# Shaping a nanobody against transcription initiation factor IIB

A glutamate in a loop of the target, transcription initiation factor IIB from Acinetobacter, lies cradled by the backbone of a nanobody's second binding loop, CDR2. All structures and outcomes here are model predictions, and experiments might show something different.

Target sequence: MSKKKDKYSNEEYTQVLKDCPECGSDYVHEDGNNEESAVTCGDCGFEVVTNNVAKSKNKWNKIERN

Starting nanobody: EVQLVESGGGLVQTGGSLRLSCTASGSLSSFKSLGWYRQVPGTQYELVAGIGARSVTDYEDSVKGRFTISRDNAKNTLYLQMNSLKPEDTGMYYCAGRRGAFGERSWGQGTQVTVSS

This is the structural model for those sequences.
Amino acid sequence: MSKKKDKYSNEEYTQVLKDCPECGSDYVHEDGNNEESAVTCGDCGFEVVTNNVAKSKNKWNKIERN
Amino acid sequence: EVQLVESGGGLVQTGGSLRLSCTASGSLSSFKSLGWYRQVPGTQYELVAGIGARSVTDYEDSVKGRFTISRDNAKNTLYLQMNSLKPEDTGMYYCAGRRGAFGERSWGQGTQVTVSS
């Protein structure tokens, strides 16, 4: 079901998650909903937690990878 | 089984600073992911700042540049340095973390931060 009241686009909700910024693993997933959402690395456990699925994915993908 | 205990909260005026501390009953280094969360009663928890085992950090946009999360494994303590505090930073602050990629977060009981205008 679409959450049309928030500021996030469908593209942001469905964006592909980059590799983990801590360990580089591609074993990365999002769990949750628009009350509590987490993007978590399945190898090292690093996570980003927010109250919106698109927001969590945005923050995950914006972390610099060096 | 592992307890987290927060301290350092209090009443400060707008523009003030506080440093929160979180100690673990076991080893803090056993946590792969640690963070500070805040909540005003009746609202959802909000992650304020998170830190990974290799010190990659993530900050809520509204605190970026004002708050700094850090970890000192030798002192078994997680810190949150809060500068330039605003009334909207008022809330109960919790330390929380996970020891692996799976399972539930361990949560402390919280420390109150109140910022007056």

Numbering is sequential along each chain and follows no antibody scheme. The glutamate is target E22, hydrogen-bonded to the backbone of binder residues A53 through V56. Elsewhere, arginines in the binder's CDR3 pair with target E36 and E47. Each trial makes one or more replacements in the incumbent, the best binder design so far, and is judged against it.

## CDR2 and the target's glutamates

Trial 1. Binder R54 hydrogen-bonds to target E22 and rests against E22 and C23. Would R54M likely compromise the binder's predicted hold?

Result: Unlikely; the modelled hold stays about the same, and the starting design remains the incumbent. Methionine loses the bond to the backbone of target E22 and the C23 contact, but its own backbone still bonds to E22. The arginine side chain appears dispensable.

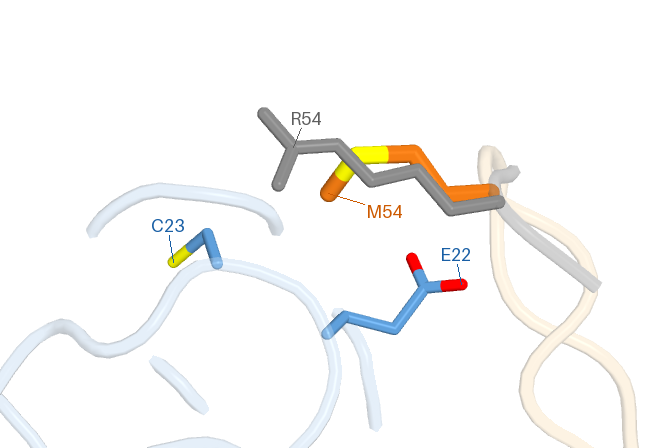
R54M beside target E22 and C23, with the old side chain gray, the new one orange and target residues blue. Throughout, dashed lines are the polar contacts of just the one model drawn; the discussion ignores those that don't recur across predictions.

Trial 2. The backbone of binder S55 bonds to target E22, while R98 forms a salt bridge with target E47, and R105 with E36 and E47. Is binding predicted to be better with S55I, R98Y and R105L?

Result: No, it is predicted to be far worse. The variant cannot be placed reliably on the target. Removing positive charges opposite glutamates is a plausible cause, though no replacement is isolated.

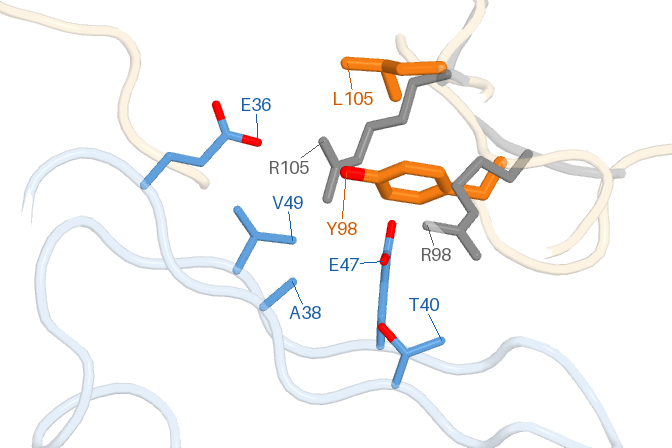
R105L and R98Y laid onto the earlier pose, with target E36, A38, T40, E47 and V49.

Trial 3. Binder V56 lies against target P21, E22 and F46, the backbone of Y59 bonds to target K59, and A101 touches target G42. Could V56I, Y59D and A101Y cost the binder some predicted grip?

Result: Yes, the computed grip loosens. No dependable arrangement emerges, so the contacts cannot show which replacement is responsible.

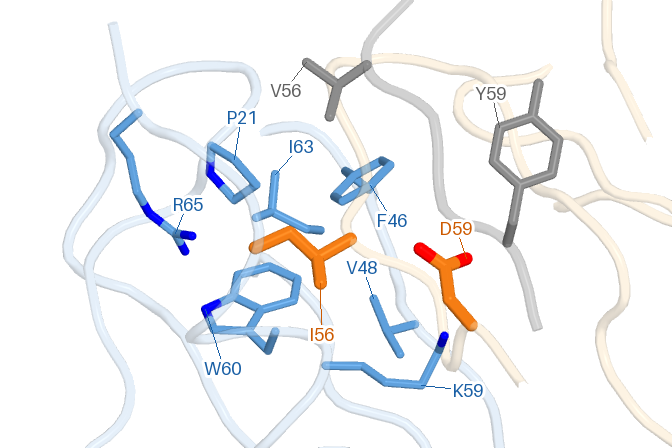
V56I and Y59D laid onto the earlier pose, with target P21, F46, V48, K59, W60, I63 and R65.

## The patch around target P21 and F46

Trial 4. Besides covering this patch, binder V56 bonds through its backbone to target E22. Does V56P tend to improve or spoil predicted binding?

Result: It tends to spoil it in the model, leaving the binder's placement uncertain. Proline has no amide hydrogen to donate and restricts the backbone, so it probably disrupts the cradle around target E22.

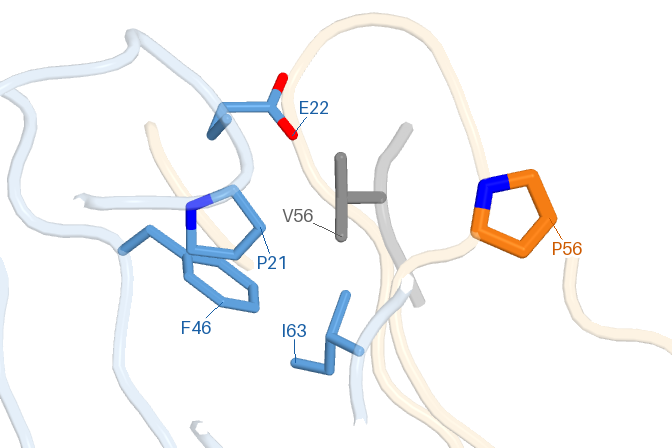
V56P with target P21, E22, F46 and I63.

Trial 5. Binder R54 contacts target E22 and C23, V56 covers the patch, and D58 touches target V48 while pairing with K59. What do R54M, V56L and D58V do to the modelled interaction?

Result: They are predicted to tighten it greatly, and all three carry forward in a new incumbent. M54 and L56 keep their positions' partners, while V58 gives up the salt bridge and leans on target F46 and K59. Elsewhere, binder S33 gains a hydrogen bond to target E47, and F102 meets target Y27 and G42. Better nonpolar coverage of target F46 may explain the gain. R54M alone changes little, but the other replacements are not separated.

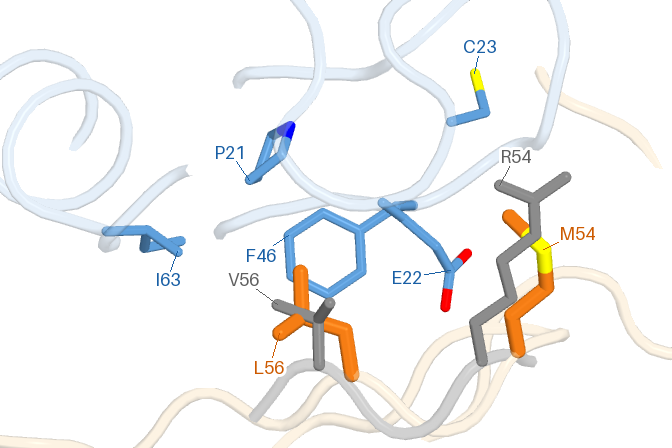
V56L and R54M with target P21, E22, C23, F46 and I63.

## The target loops at G42 and E22

Trial 6. Binder A101, in CDR3, sits against target G42. Would A101L likely compromise the predicted hold?

Result: Unlikely; the computed hold is much the same, and alanine stays. Leucine still touches target G42. Binder Y45 gains contact with target E36, while K32 leaves target C44 and F102 leaves target Y27 and G42, so gains and losses may cancel.

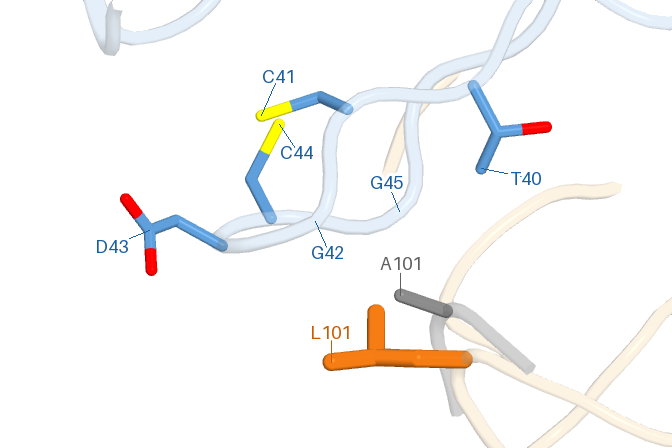
A101L with target residues T40 through G45.

Trial 7. Binder S55 bonds to target E22 through its backbone. Is the nanobody expected to bind better with S55T?

Result: No, predicted binding is worse. The backbone bond survives, but binder Q44 no longer rests on target E35, nor F102 on target G42. Threonine's branch may shift the loop, though the local contacts do not explain the decline.

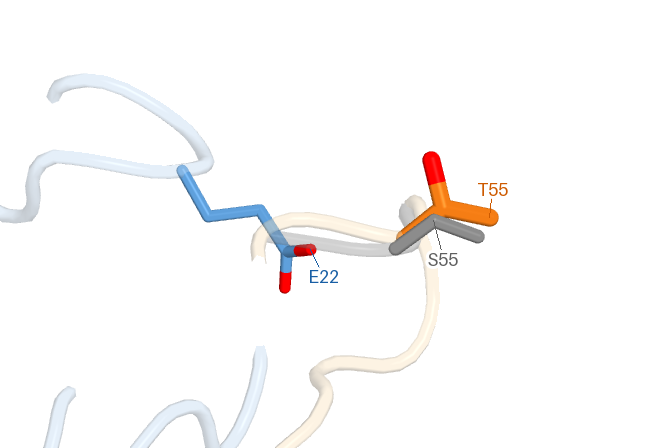
S55T beside target E22.

## The target strand at F46 and E47

Trial 8. Binder R98 forms a salt bridge with target E47. Could R98G cost the binder some modelled grip?

Result: Yes, the predicted grip loosens. Glycine hardly reaches target E47, and binder S33 also loses its bond to that glutamate. New contacts with target I63 and K59 apparently cannot make up for these and other losses, suggesting that E47 needs a positive partner here.

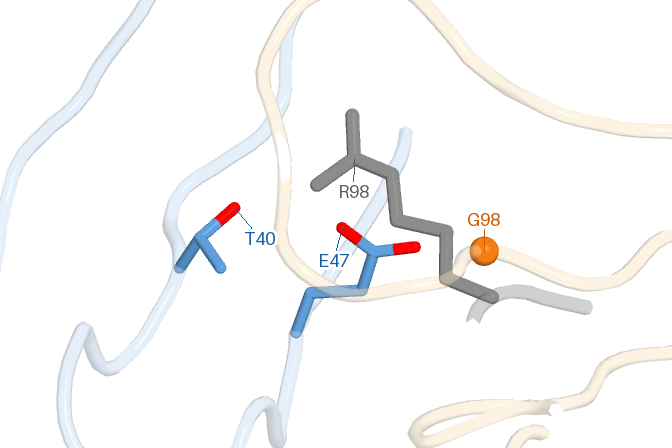
R98G with target T40 and E47.

Trial 9. Binder L56 nestles against target P21, E22 and F46. Does L56I tend to improve or spoil computed binding?

Result: It seems to do neither in the model, so leucine stays. Isoleucine keeps those contacts and the backbone bond, and also reaches target I63, with some rearrangement elsewhere. Either nonpolar shape seems to suit the patch.

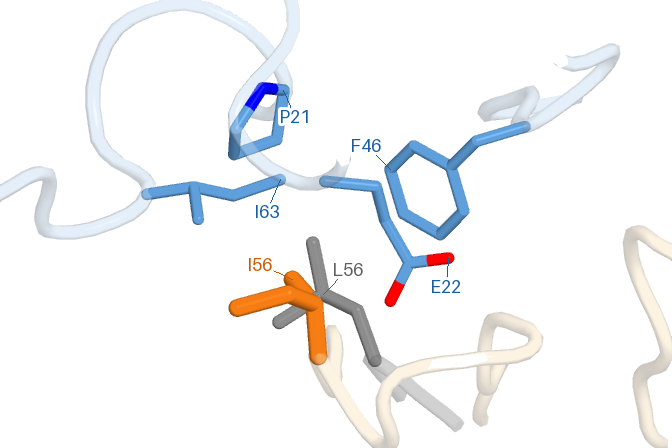
L56I with target P21, E22, F46 and I63.

Trial 10. Binder R98 pairs its charge with target E47. What does R98K do to the predicted interaction?

Result: It tightens the modelled interaction, and K98 joins the incumbent. Lysine preserves the salt bridge and also lies against target E47. Its slimmer tip may fit more easily while supplying the charge that glycine lacks.

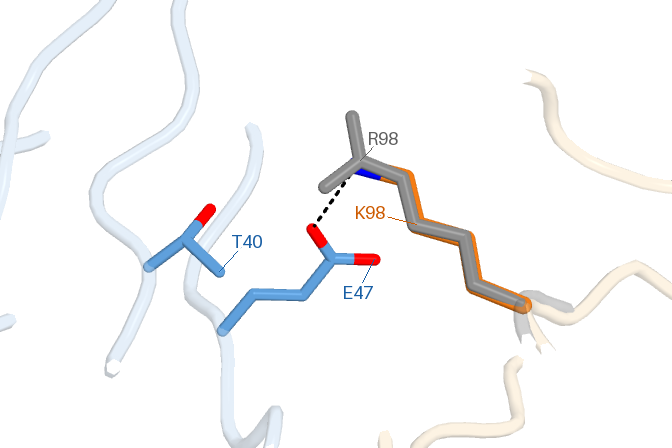
R98K with target T40 and E47.

Trial 11. Binder G52, in CDR2, only grazes target E22 and F46. Would G52Y likely compromise the computed hold?

Result: Yes, the predicted hold suffers severely, and no reliable complex emerges. There may be no room for a ring, or the loop may need a backbone shape that favors glycine. Sparse contact does not necessarily mean spare space.

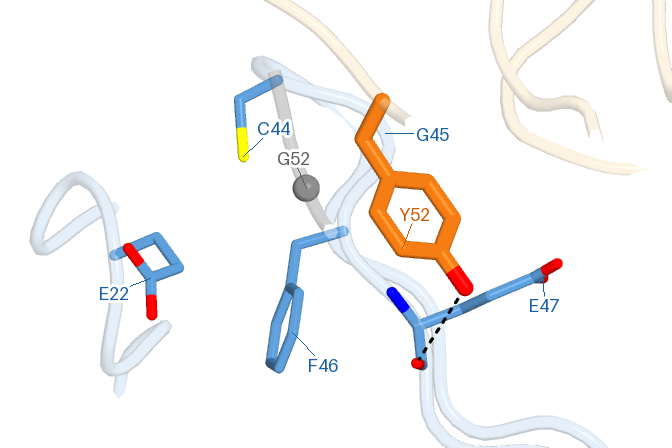
G52Y with target E22, C44, G45, F46 and E47.

## CDR3 and the neighboring binder loops

Trial 12. Binder G100, in CDR3, makes no lasting contact with the target. Is binding predicted to be better with G100S?

Result: Yes, modelled binding is better, and S100 carries forward in the incumbent. Serine has no consistent target partner either, so contacts do not explain the gain. It might steady the loop by reducing its flexibility.

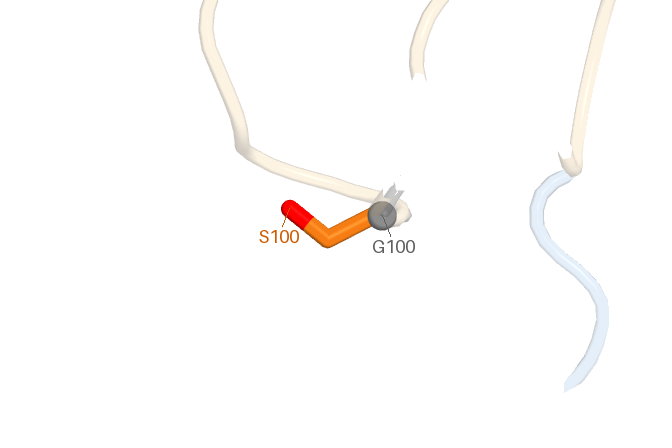
G100S, with no target residue close enough to draw.

Trial 13. Binder S33, in CDR1, hydrogen-bonds to target E47, the backbone of Y59 bonds to target K59, and F102 rests on target Y27, H29, T40 and G42. Could S33L, Y59W and F102Y cost some predicted grip?

Result: Yes, the computed grip loosens greatly. W59 keeps the backbone bond, but L33 touches target F46 and E47 without a hydrogen bond, and Y102 merely brushes target Y27, H29 and G42. Binder K32 also loses its links to target D43 and G45. The missing serine hydroxyl and the poorer ring contact could both contribute.

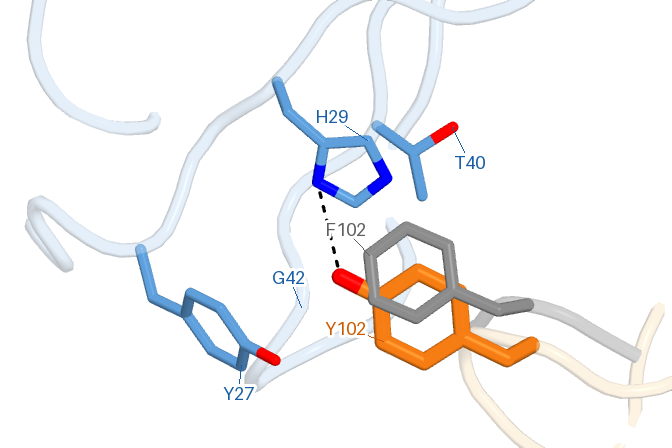
F102Y with target Y27, H29, T40 and G42.

Trial 14. Binder G52 skims target E22 and F46, L56 covers target P21, E22 and F46, and K98 pairs with target E47. Do G52E, L56K and K98I tend to improve or spoil predicted binding?

Result: They spoil it badly in the model, with no trustworthy placement. Possible causes include an acid crowded near target E22, a charge on the nonpolar patch and the loss of a salt bridge. This trial cannot distinguish them.

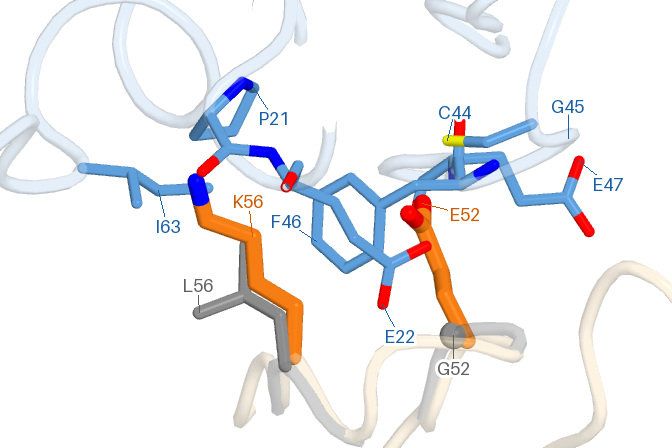
L56K and G52E laid onto the earlier pose, with target P21, E22, C44 through E47, and I63.

Trial 15. Binder S33 bonds to target E47, G52 lightly touches target E22 and F46, and V58 leans on that same F46. What do S33L, G52H and V58T do to the computed interaction?

Result: They are predicted to loosen it greatly, and the binder's position becomes uncertain. This fits a need for glycine at binder position 52, although removing the S33 hydroxyl or putting a polar group beside target F46 may also matter.

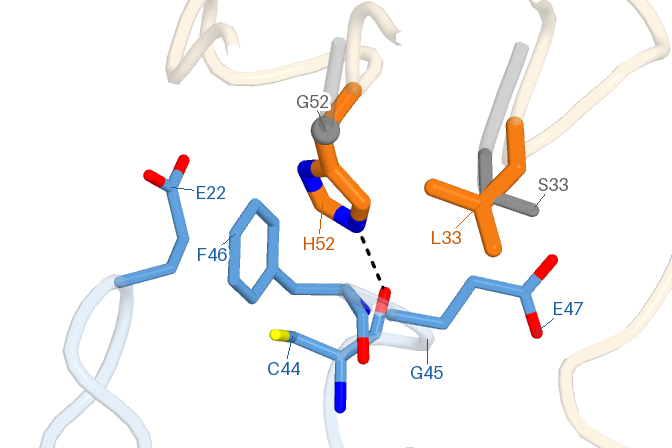
G52H and S33L with target E22, C44, G45, F46 and E47.

Trial 16. Binder A101 rests against target G42. Would A101G likely compromise the modelled hold?

Result: Yes, the predicted hold weakens sharply. Glycine makes only glancing contact with target T40, C41, G42 and G45. Despite some new contacts elsewhere, binder K32 no longer lies against target G45, nor S33 against target E47. Since leucine is tolerated in an earlier incumbent, this position probably needs at least a methyl group, for contact or to restrain the loop.

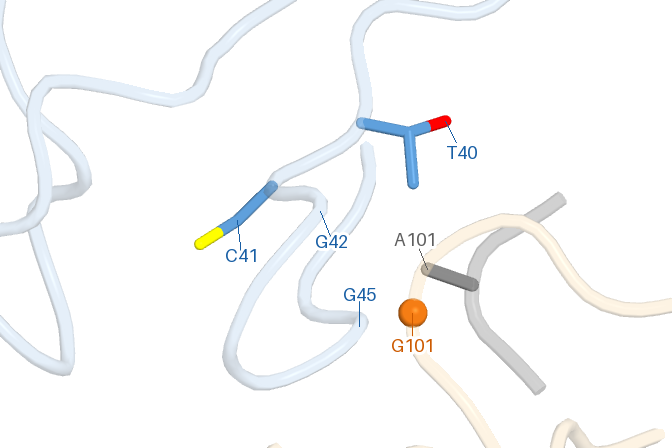
A101G with target T40, C41, G42 and G45.

## The whole interface

The best design is the incumbent from trial 12, carrying R54M, V56L, D58V, R98K and G100S. It is predicted to bind far better than the starting nanobody, and its interface is modelled with confidence.

Final nanobody: EVQLVESGGGLVQTGGSLRLSCTASGSLSSFKSLGWYRQVPGTQYELVAGIGAMSLTVYEDSVKGRFTISRDNAKNTLYLQMNSLKPEDTGMYYCAGKRSAFGERSWGQGTQVTVSS

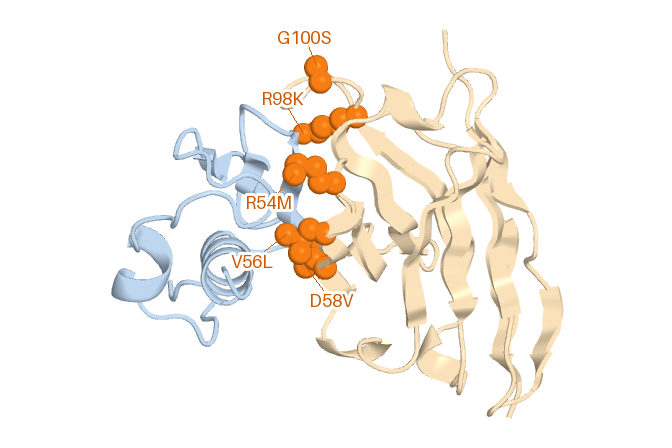
The final complex, with the target pale blue, the binder pale orange and side chains that differ from the start as orange spheres.

The predictions favor a CDR2 whose backbone, from position 53 through 56, cradles target E22, with glycine at 52 and serine at 55. Position 54 accepts arginine or methionine. Near target F46 they favor nonpolar side chains: leucine or isoleucine at binder position 56 and, on evidence from combined replacements only, valine at 58.

Target E47 is best served in the models by binder S33 and positive charges at 98 and 105, with lysine preferred at 98. Around target G42, the favored CDR3 has alanine or leucine at 101 and phenylalanine at 102, preceded by serine at 100. In the binder's framework, E60 and D61 pair with target K55 and K59, though no trial tests them.

The predictions argue against tyrosine at binder position 52, threonine at 55, proline at 56 and glycine at 98 or 101. They also disfavor the combinations that enlarge position 52 or strip target E47 of its polar and charged partners.